# Nanobody variants against a DUF1934 family protein

The site on this target, a DUF1934 family protein from Savagea, mixes greasy side chains with charged and polar ones across its strands and adjoining loops. A binder has to cover nonpolar surface without stripping water from polar groups and leaving them unpaired. All structures and binding effects here are computed, so they are presumably sensible estimates, but none is a measurement.

Target sequence: MEQAIQLKIRSLIQHPGHEPMIEYQKVAGTLFKKARSTYIRYDDRMSGEVIQTTLKVSERELVIFRKGAVTMKLPLTIGLRRAATYSNNGMNMQLESEAERLLVRREEDQYSIDVTYHLYANEDKLGTYELALTYTEATK

Starting nanobody: QVQLQESGGGLVQPGGSLRLSCAASGDITRFIITGWYRQSPGKQRELVATIGSLGREKHVYSVKGRFTISRENAKNAWYLQMNSLKPEDTGVYYCHALSGYLMWSWGQGTQVTVSS

In silico complex, binder last:
Amino acid sequence: MEQAIQLKIRSLIQHPGHEPMIEYQKVAGTLFKKARSTYIRYDDRMSGEVIQTTLKVSERELVIFRKGAVTMKLPLTIGLRRAATYSNNGMNMQLESEAERLLVRREEDQYSIDVTYHLYANEDKLGTYELALTYTEATK
Amino acid sequence: QVQLQESGGGLVQPGGSLRLSCAASGDITRFIITGWYRQSPGKQRELVATIGSLGREKHVYSVKGRFTISRENAKNAWYLQMNSLKPEDTGVYYCHALSGYLMWSWGQGTQVTVSS
Repeated sequence: MEQAIQLKIRSLIQHPGHEPMIEYQKVAGTLFKKARSTYIRYDDRMSGEVIQTTLKVSERELVIFRKGAVTMKLPLTIGLRRAATYSNNGMNMQLESEAERLLVRREEDQYSIDVTYHLYANEDKLGTYELALTYTEATK
Repeated sequence: QVQLQESGGGLVQPGGSLRLSCAASGDITRFIITGWYRQSPGKQRELVATIGSLGREKHVYSVKGRFTISRENAKNAWYLQMNSLKPEDTGVYYCHALSGYLMWSWGQGTQVTVSS
């Protein structure tokens, strides 16, 4: 069943040779639970474009889907380099992802998802990324 | 939104040289990768060369030793020096850049023709 939620999102972006960039946003989203997965969907506007983002959270995996100005499927599994896809303006790229940390927590009615991952293209490390989301489920 | 514009294309004899320039409308220090692709007649677009924000270069094998990529952050520009040009280098050359938000930017392309 879908429910509306408010998300607090912290994004950290670390590229080689650059200072970390930290972004915060509060955004409305939707929560949907199916079988053993939780889906969180929201519009990401930090790039200046609207990018629809869906997180599929399961016990041992997080998959990030993005659609809009870019199209991306990014599977994240701890300690495993996975094939990822990226498309922008008709150009397709094969990327690789590797999660360093993936934590899903609940404290009372507050839920949090924290992931740290690395992206690679053509064997080069593009950067390290942290994504931290918090939201509250309605109890009544 | 940063716009990219190529210049420096044209007609050149085999063995000649051209220097392509990509001018960006804004600060390129936010681009982690800048580079060039080309599309030859009847072929798909292919990578030619890239230069990262830390100066690491990559070239496709067919142009290694003949083409040199460089980047000038202060001028918001990067360049492709093409030496010892061959008819096979004929095509439309596109500059491109990748930002830290994984957003690719592309220019409109400049024609390079190598013909006797």

Numbering runs sequentially along each chain and follows no antibody scheme. Every edit is in the nanobody, whose binding loops are CDR1, CDR2 and CDR3. Each candidate is compared with the working design, the best so far. The starting nanobody cannot be placed reliably on the target, so its contacts are unknown.

1. Arg56Gly/Trp104Ser removes a charge from CDR2 and a bulky ring from CDR3, neither with a known partner. Predicted affinity is essentially unchanged. No clear binding mode emerges, and the start remains the working design.

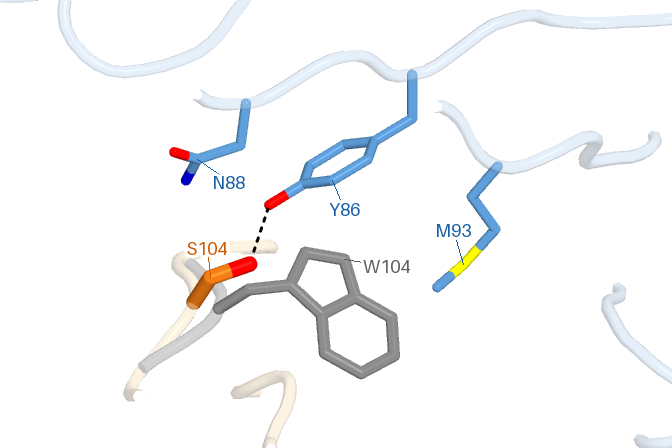
Trp104Ser is shown with the old side chain in gray, the new one in orange, and target Tyr86, Asn88 and Met93 in blue. In every panel, a dashed line is a polar contact in that particular model; a bond that most other predictions lack is treated as absent in the text.

2. Ser53Asn/Tyr101Phe/Leu102Trp puts an amide in CDR2, while CDR3 loses a hydroxyl and gains a large ring. The calculation is indifferent. The nanobody's placement stays uncertain, leaving no contacts to interpret.

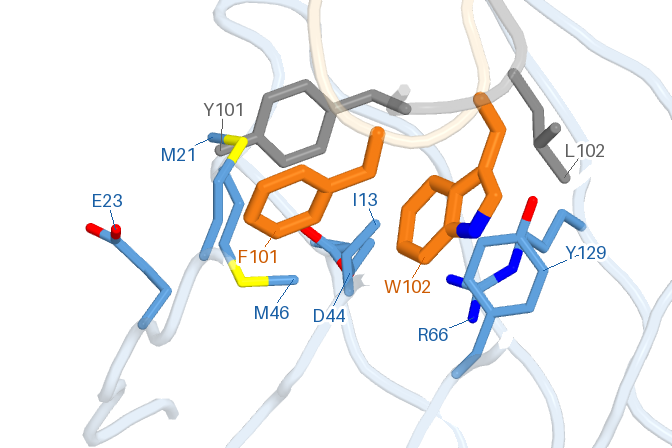
Leu102Trp and Tyr101Phe are shown with target Ile13, Glu23, Met46, Arg66 and Tyr129.

3. Ser53Ile/Lys58Arg/Tyr101Arg adds a branched hydrocarbon and swaps basic residues in CDR2, and replaces a CDR3 ring with a positive charge. Expected affinity stays about level, again without a dependable arrangement of the two proteins.

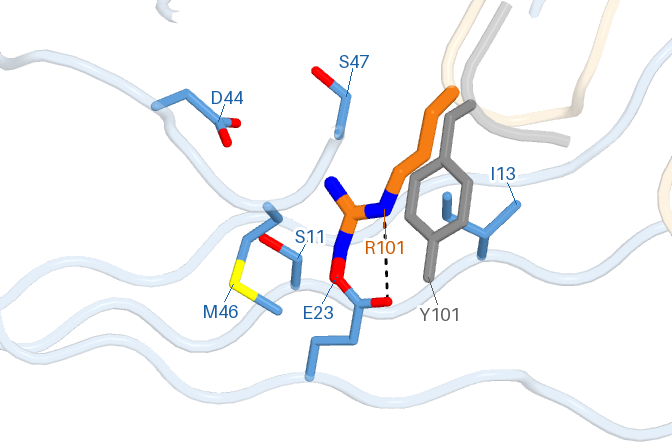
Tyr101Arg is shown with target Ile13, Glu23, Asp44 and Met46.

4. Thr29Ser/Arg56Gly/Trp104Ser repeats the first candidate and also trims a methyl group from CDR1. It is neither favored nor disfavored by the calculation, and the binding mode remains unresolved.

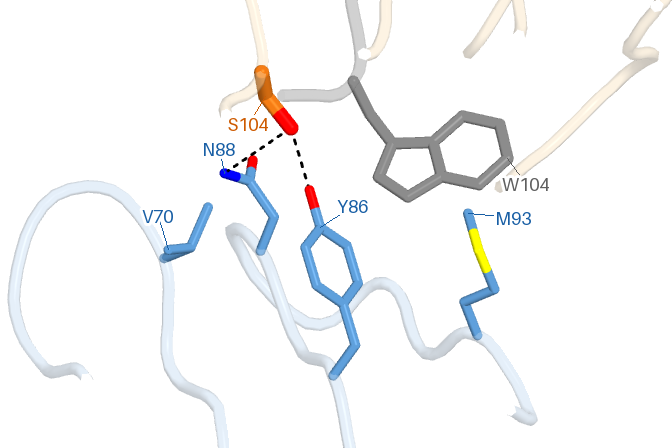
Trp104Ser is shown with target Val70, Tyr86, Asn88 and Met93.

5. Tyr101Lys/Trp104Ile replaces two CDR3 aromatics with a flexible amine and a branched hydrocarbon. This makes little difference to predicted affinity, and the contacts still cannot be assigned.

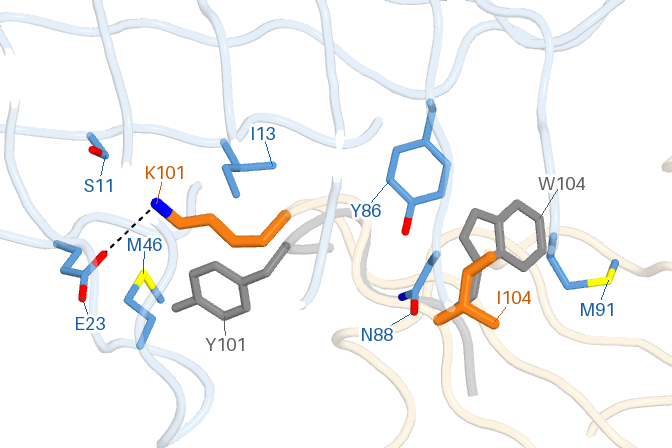
Tyr101Lys/Trp104Ile is shown with target Ile13, Glu23, Met46, Tyr86 and Asn88.

6. Tyr101Arg/Trp104Ser gives the same two positions a guanidinium group and a small hydroxyl. The pair is expected to enhance affinity and becomes the working design. The complex is now well defined: Arg101 forms a salt bridge with target Glu23 and lies against target Ile13 and Met46, while Ser104 hydrogen-bonds to target Tyr86 and rests on Asn88. Arginine plausibly suits a spot where an acid sits among greasy residues, since its charge is carried on a hydrocarbon stem. Each edit appears earlier in other company without benefit, which suggests that they work together, though neither is tested alone.

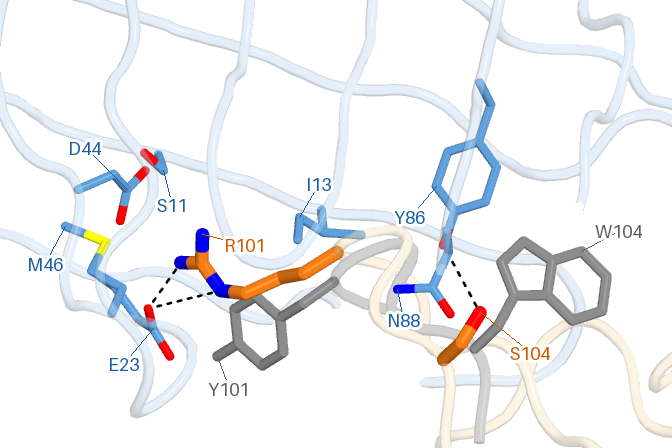
Tyr101Arg/Trp104Ser is shown with target Ile13, Glu23, Met46, Tyr86 and Asn88.

7. Leu102Ile/Ser104Leu changes two CDR3 residues that meet target Tyr86, Leu102 through packing and a backbone hydrogen bond, and Ser104 through its own hydrogen bond. The calculation disfavors this candidate, and the placement becomes unreliable again. Leucine lacks serine's hydroxyl, and isoleucine branches close to the backbone, so either could disturb the fit around that tyrosine.

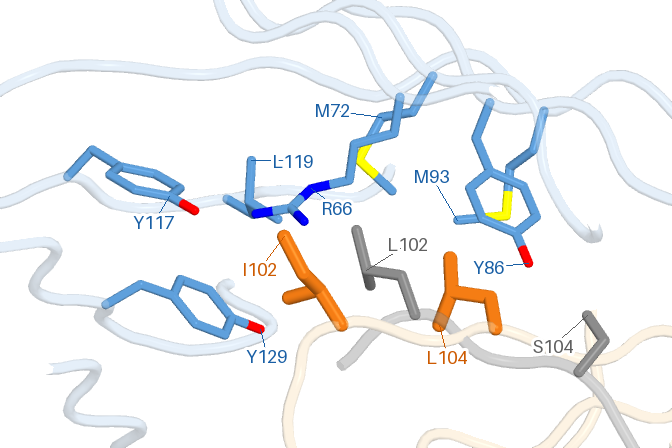
Leu102Ile/Ser104Leu is shown with target Met72, Tyr86, Met93 and Leu119.

8. Thr29Ser/Lys58Ile/Leu102Ile involves all three loops. Thr29 has packing and a backbone hydrogen bond with target His18, Lys58 hydrogen-bonds to the backbone of target Asn122, and Leu102 sits on target Tyr86. The edits are expected to reduce affinity, and no trustworthy complex remains. Leu102Ile is shared with the previous candidate and is therefore a suspect, but losing the lysine's amine or the threonine's methyl may also matter.

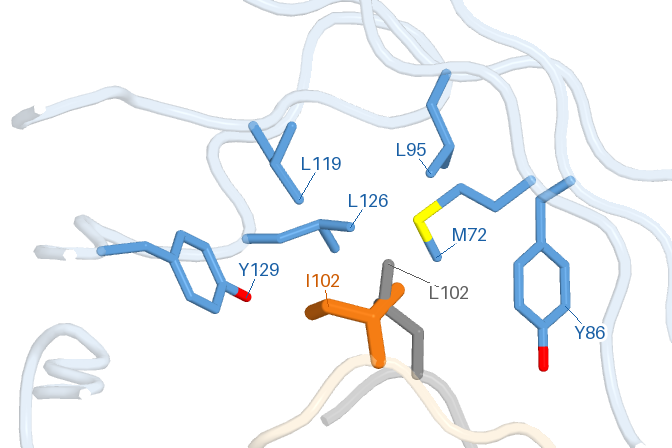
Leu102Ile is shown with target Met72, Tyr86, Leu119 and Tyr129.

9. Ser53Asn/Met103Asp alters a CDR2 serine that grazes target His15, Pro16 and His18, and a CDR3 methionine lying against target Ser47, Glu49, Ile51 and Val70. Predicted affinity holds steady, so the edits are not kept. Asn53 only brushes target Pro16. Asp103 forms a salt bridge with target Arg66, which also gains a backbone hydrogen bond with binder Arg101. The new polar contacts may roughly repay the lost packing.

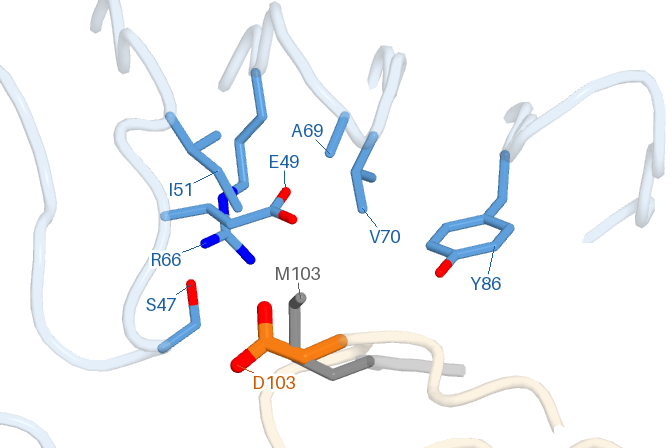
Met103Asp is shown with target Ser47, Glu49, Ile51, Arg66 and Val70.

10. Ile33Trp/Leu102Asp enlarges a CDR1 residue that just reaches target Leu126 and puts an acid in place of the leucine on target Tyr86. The calculation strongly disfavors the pair and no longer settles on a binding mode. Burying a carboxylate where leucine sat is probably costly, and tryptophan may be too large for position 33, but the two effects cannot be separated.

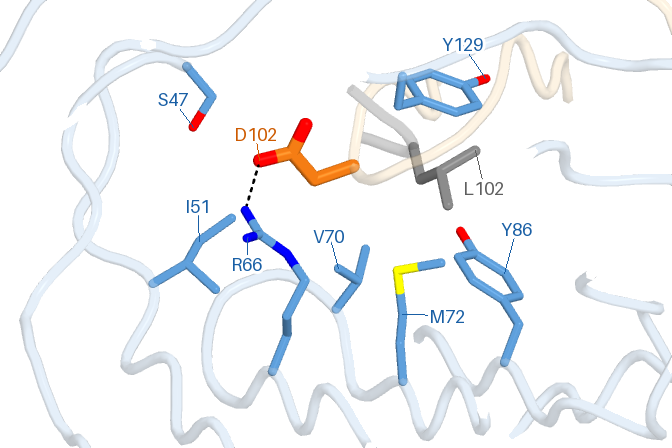
Leu102Asp is shown with target Arg66, Met72, Tyr86 and Tyr129.

11. Ser99Asn/Met103Arg changes a CDR3 serine with no consistent partner and the methionine that covers target Ile51 and Val70. A reduction in affinity is expected, and the new contacts are too uncertain to read. Since aspartate at 103 can pair with target Arg66, arginine there may be repelled by it. Asn99 could also change the loop's shape.

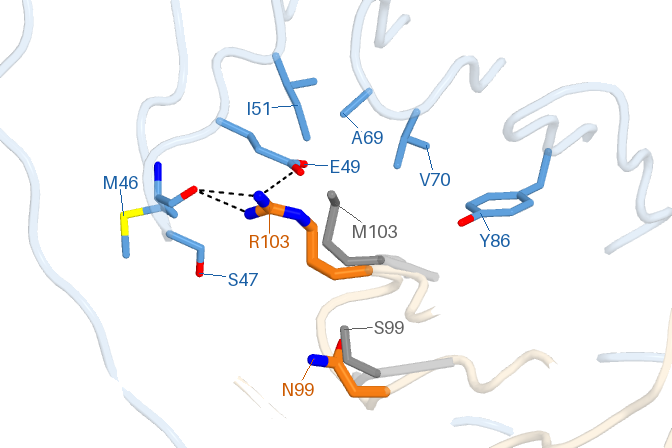
Met103Arg and Ser99Asn are shown with target Ser47, Glu49, Ile51 and Val70.

12. Arg30Thr/Arg56Tyr replaces a CDR1 arginine that skims target His15 and a CDR2 arginine salt-bridged to target Asp124. The calculation rates this about even with the working design, which stays. Thr30 keeps the light touch, and Tyr56 leans on target Asp124 without pairing charges. That salt bridge seems to contribute little, as is common when water competes for both partners.

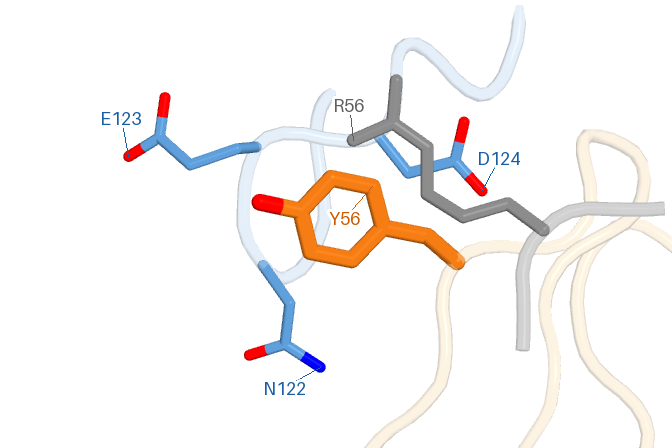
Arg56Tyr is shown with target Asn122, Glu123 and Asp124.

13. Arg56Gly/Met103Leu removes the side chain paired with target Asp124 and shortens the one spanning target Ser47, Glu49, Ile51 and Val70. No appreciable change in affinity is predicted, and neither edit is kept. Gly56 has no lasting contact, while Leu103 retains target Val70. Both positions appear to tolerate some loss of contact.

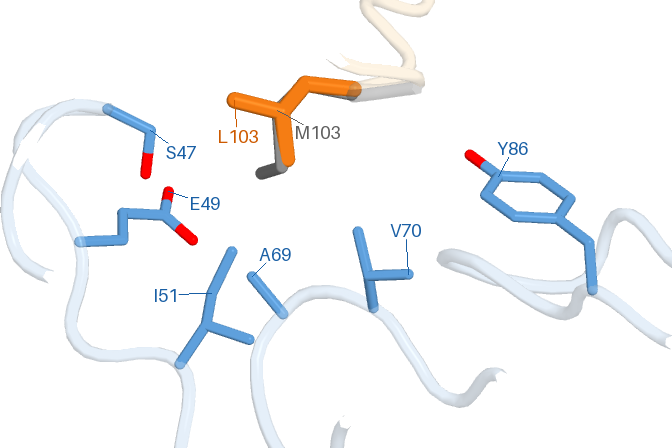
Met103Leu is shown with target Ser47, Glu49, Ile51 and Val70.

14. Ile33Leu/Arg56Gly/Glu57Thr reshapes the CDR1 residue that grazes target Leu126, removes the bridge to target Asp124, and neutralizes a CDR2 acid with no regular partner. Favored by the calculation, this becomes the working design. Leu33 now packs against target Leu126, Gly56 only brushes target Asp124, and Thr57 makes no steady contact. Elsewhere, binder Arg45 meets target Met91, Thr50 hydrogen-bonds to target Asn122, and Ser104 adds a backbone hydrogen bond with target Tyr86. Moving the branch point outward at 33 may improve the fit, though the credit belongs to the edits jointly.

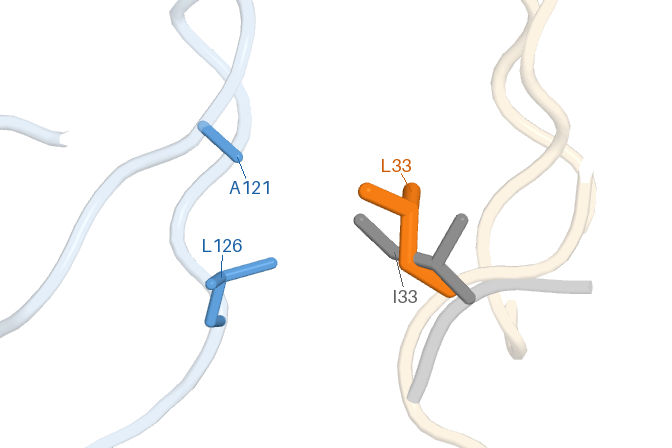
Ile33Leu is shown with target Ala121 and Leu126.

15. Phe31Gln/Gly52Thr makes a CDR1 aromatic polar and gives a CDR2 glycine a side chain. Neither old residue touches the target consistently. The pair is expected to enhance affinity greatly and is carried forward. Thr52 nestles among target Ala121, Asn122, Asp124 and Leu126, hydrogen-bonding to Asp124. Binder Thr29 gains a hydrogen bond to target His18, Thr50 gains a backbone one with target Asn122, and Leu54 reaches target Asp124, while Lys58 stops packing against target Asn122. Threonine probably fills a small gap with a suitable mix of methyl and hydroxyl. Gln31 has no steady contact, but an indirect contribution cannot be excluded.

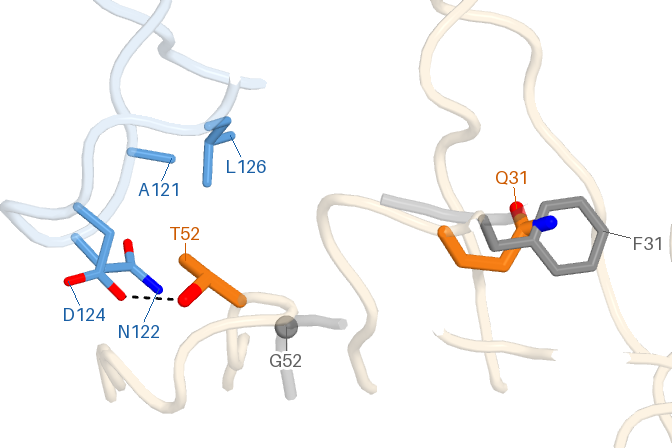
Gly52Thr and Phe31Gln are shown with target Ala121, Asn122, Asp124 and Leu126.

16. Arg30Tyr/Thr52Leu replaces the arginine now resting on target His18 and the threonine bonded to target Asp124. A large reduction in affinity is predicted, and the edits are dropped. Tyr30 still meets target His18, but Leu52 keeps only packing against target Asp124. Binder Thr29 and Thr50 lose the hydrogen bonds just gained, and Leu33 parts from target Ala121, although Arg101 adds packing with target Glu23. Leucine is larger and has no hydroxyl, so it may wedge this region apart. Tyr30 could share the blame.

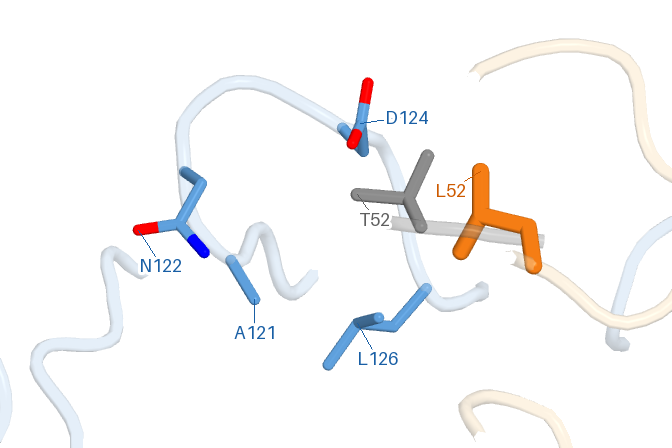
Thr52Leu is shown with target Ala121, Asn122, Asp124 and Leu126.

The best design overall is candidate 15, which differs from the start by Phe31Gln/Ile33Leu/Gly52Thr/Arg56Gly/Glu57Thr/Tyr101Arg/Trp104Ser. The calculation strongly favors it over the start and models its interface with confidence.

Final sequence: QVQLQESGGGLVQPGGSLRLSCAASGDITRQILTGWYRQSPGKQRELVATITSLGGTKHVYSVKGRFTISRENAKNAWYLQMNSLKPEDTGVYYCHALSGRLMSSWGQGTQVTVSS

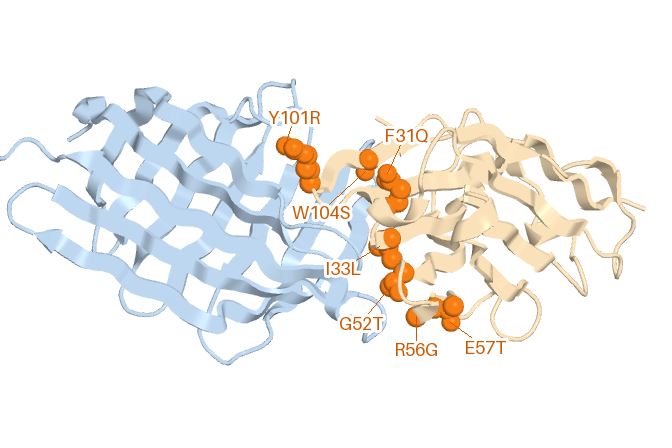
The final complex shows the target in pale blue and the binder in pale orange, with side chains that differ from the start as orange spheres.

Against this target, the predictions favor a CDR3 with arginine at 101 to pair with target Glu23, leucine at 102 to pack against target Met72 and Leu119, and a small hydroxyl at 104 to bond with target Tyr86. Backbone hydrogen bonds also link binder positions 102 and 104 to that tyrosine. Around target Ala121 to Leu126, they favor compact, polar threonine at 52 and medium-sized leucine at 33, supported by binder Thr50 and Leu54. In the modelled complex, binder Thr29 and Arg30 hold target His18, His96 and Leu98 cover target Met93, and framework Tyr37 and Trp106 cover target Met91.

Binder position 56 appears permissive, and 103 accepts methionine, leucine or aspartate. The predictions argue against candidates with isoleucine or aspartate at 102, arginine at 103, leucine at 52 or 104, or tryptophan at 33, although each of these is judged only alongside other edits.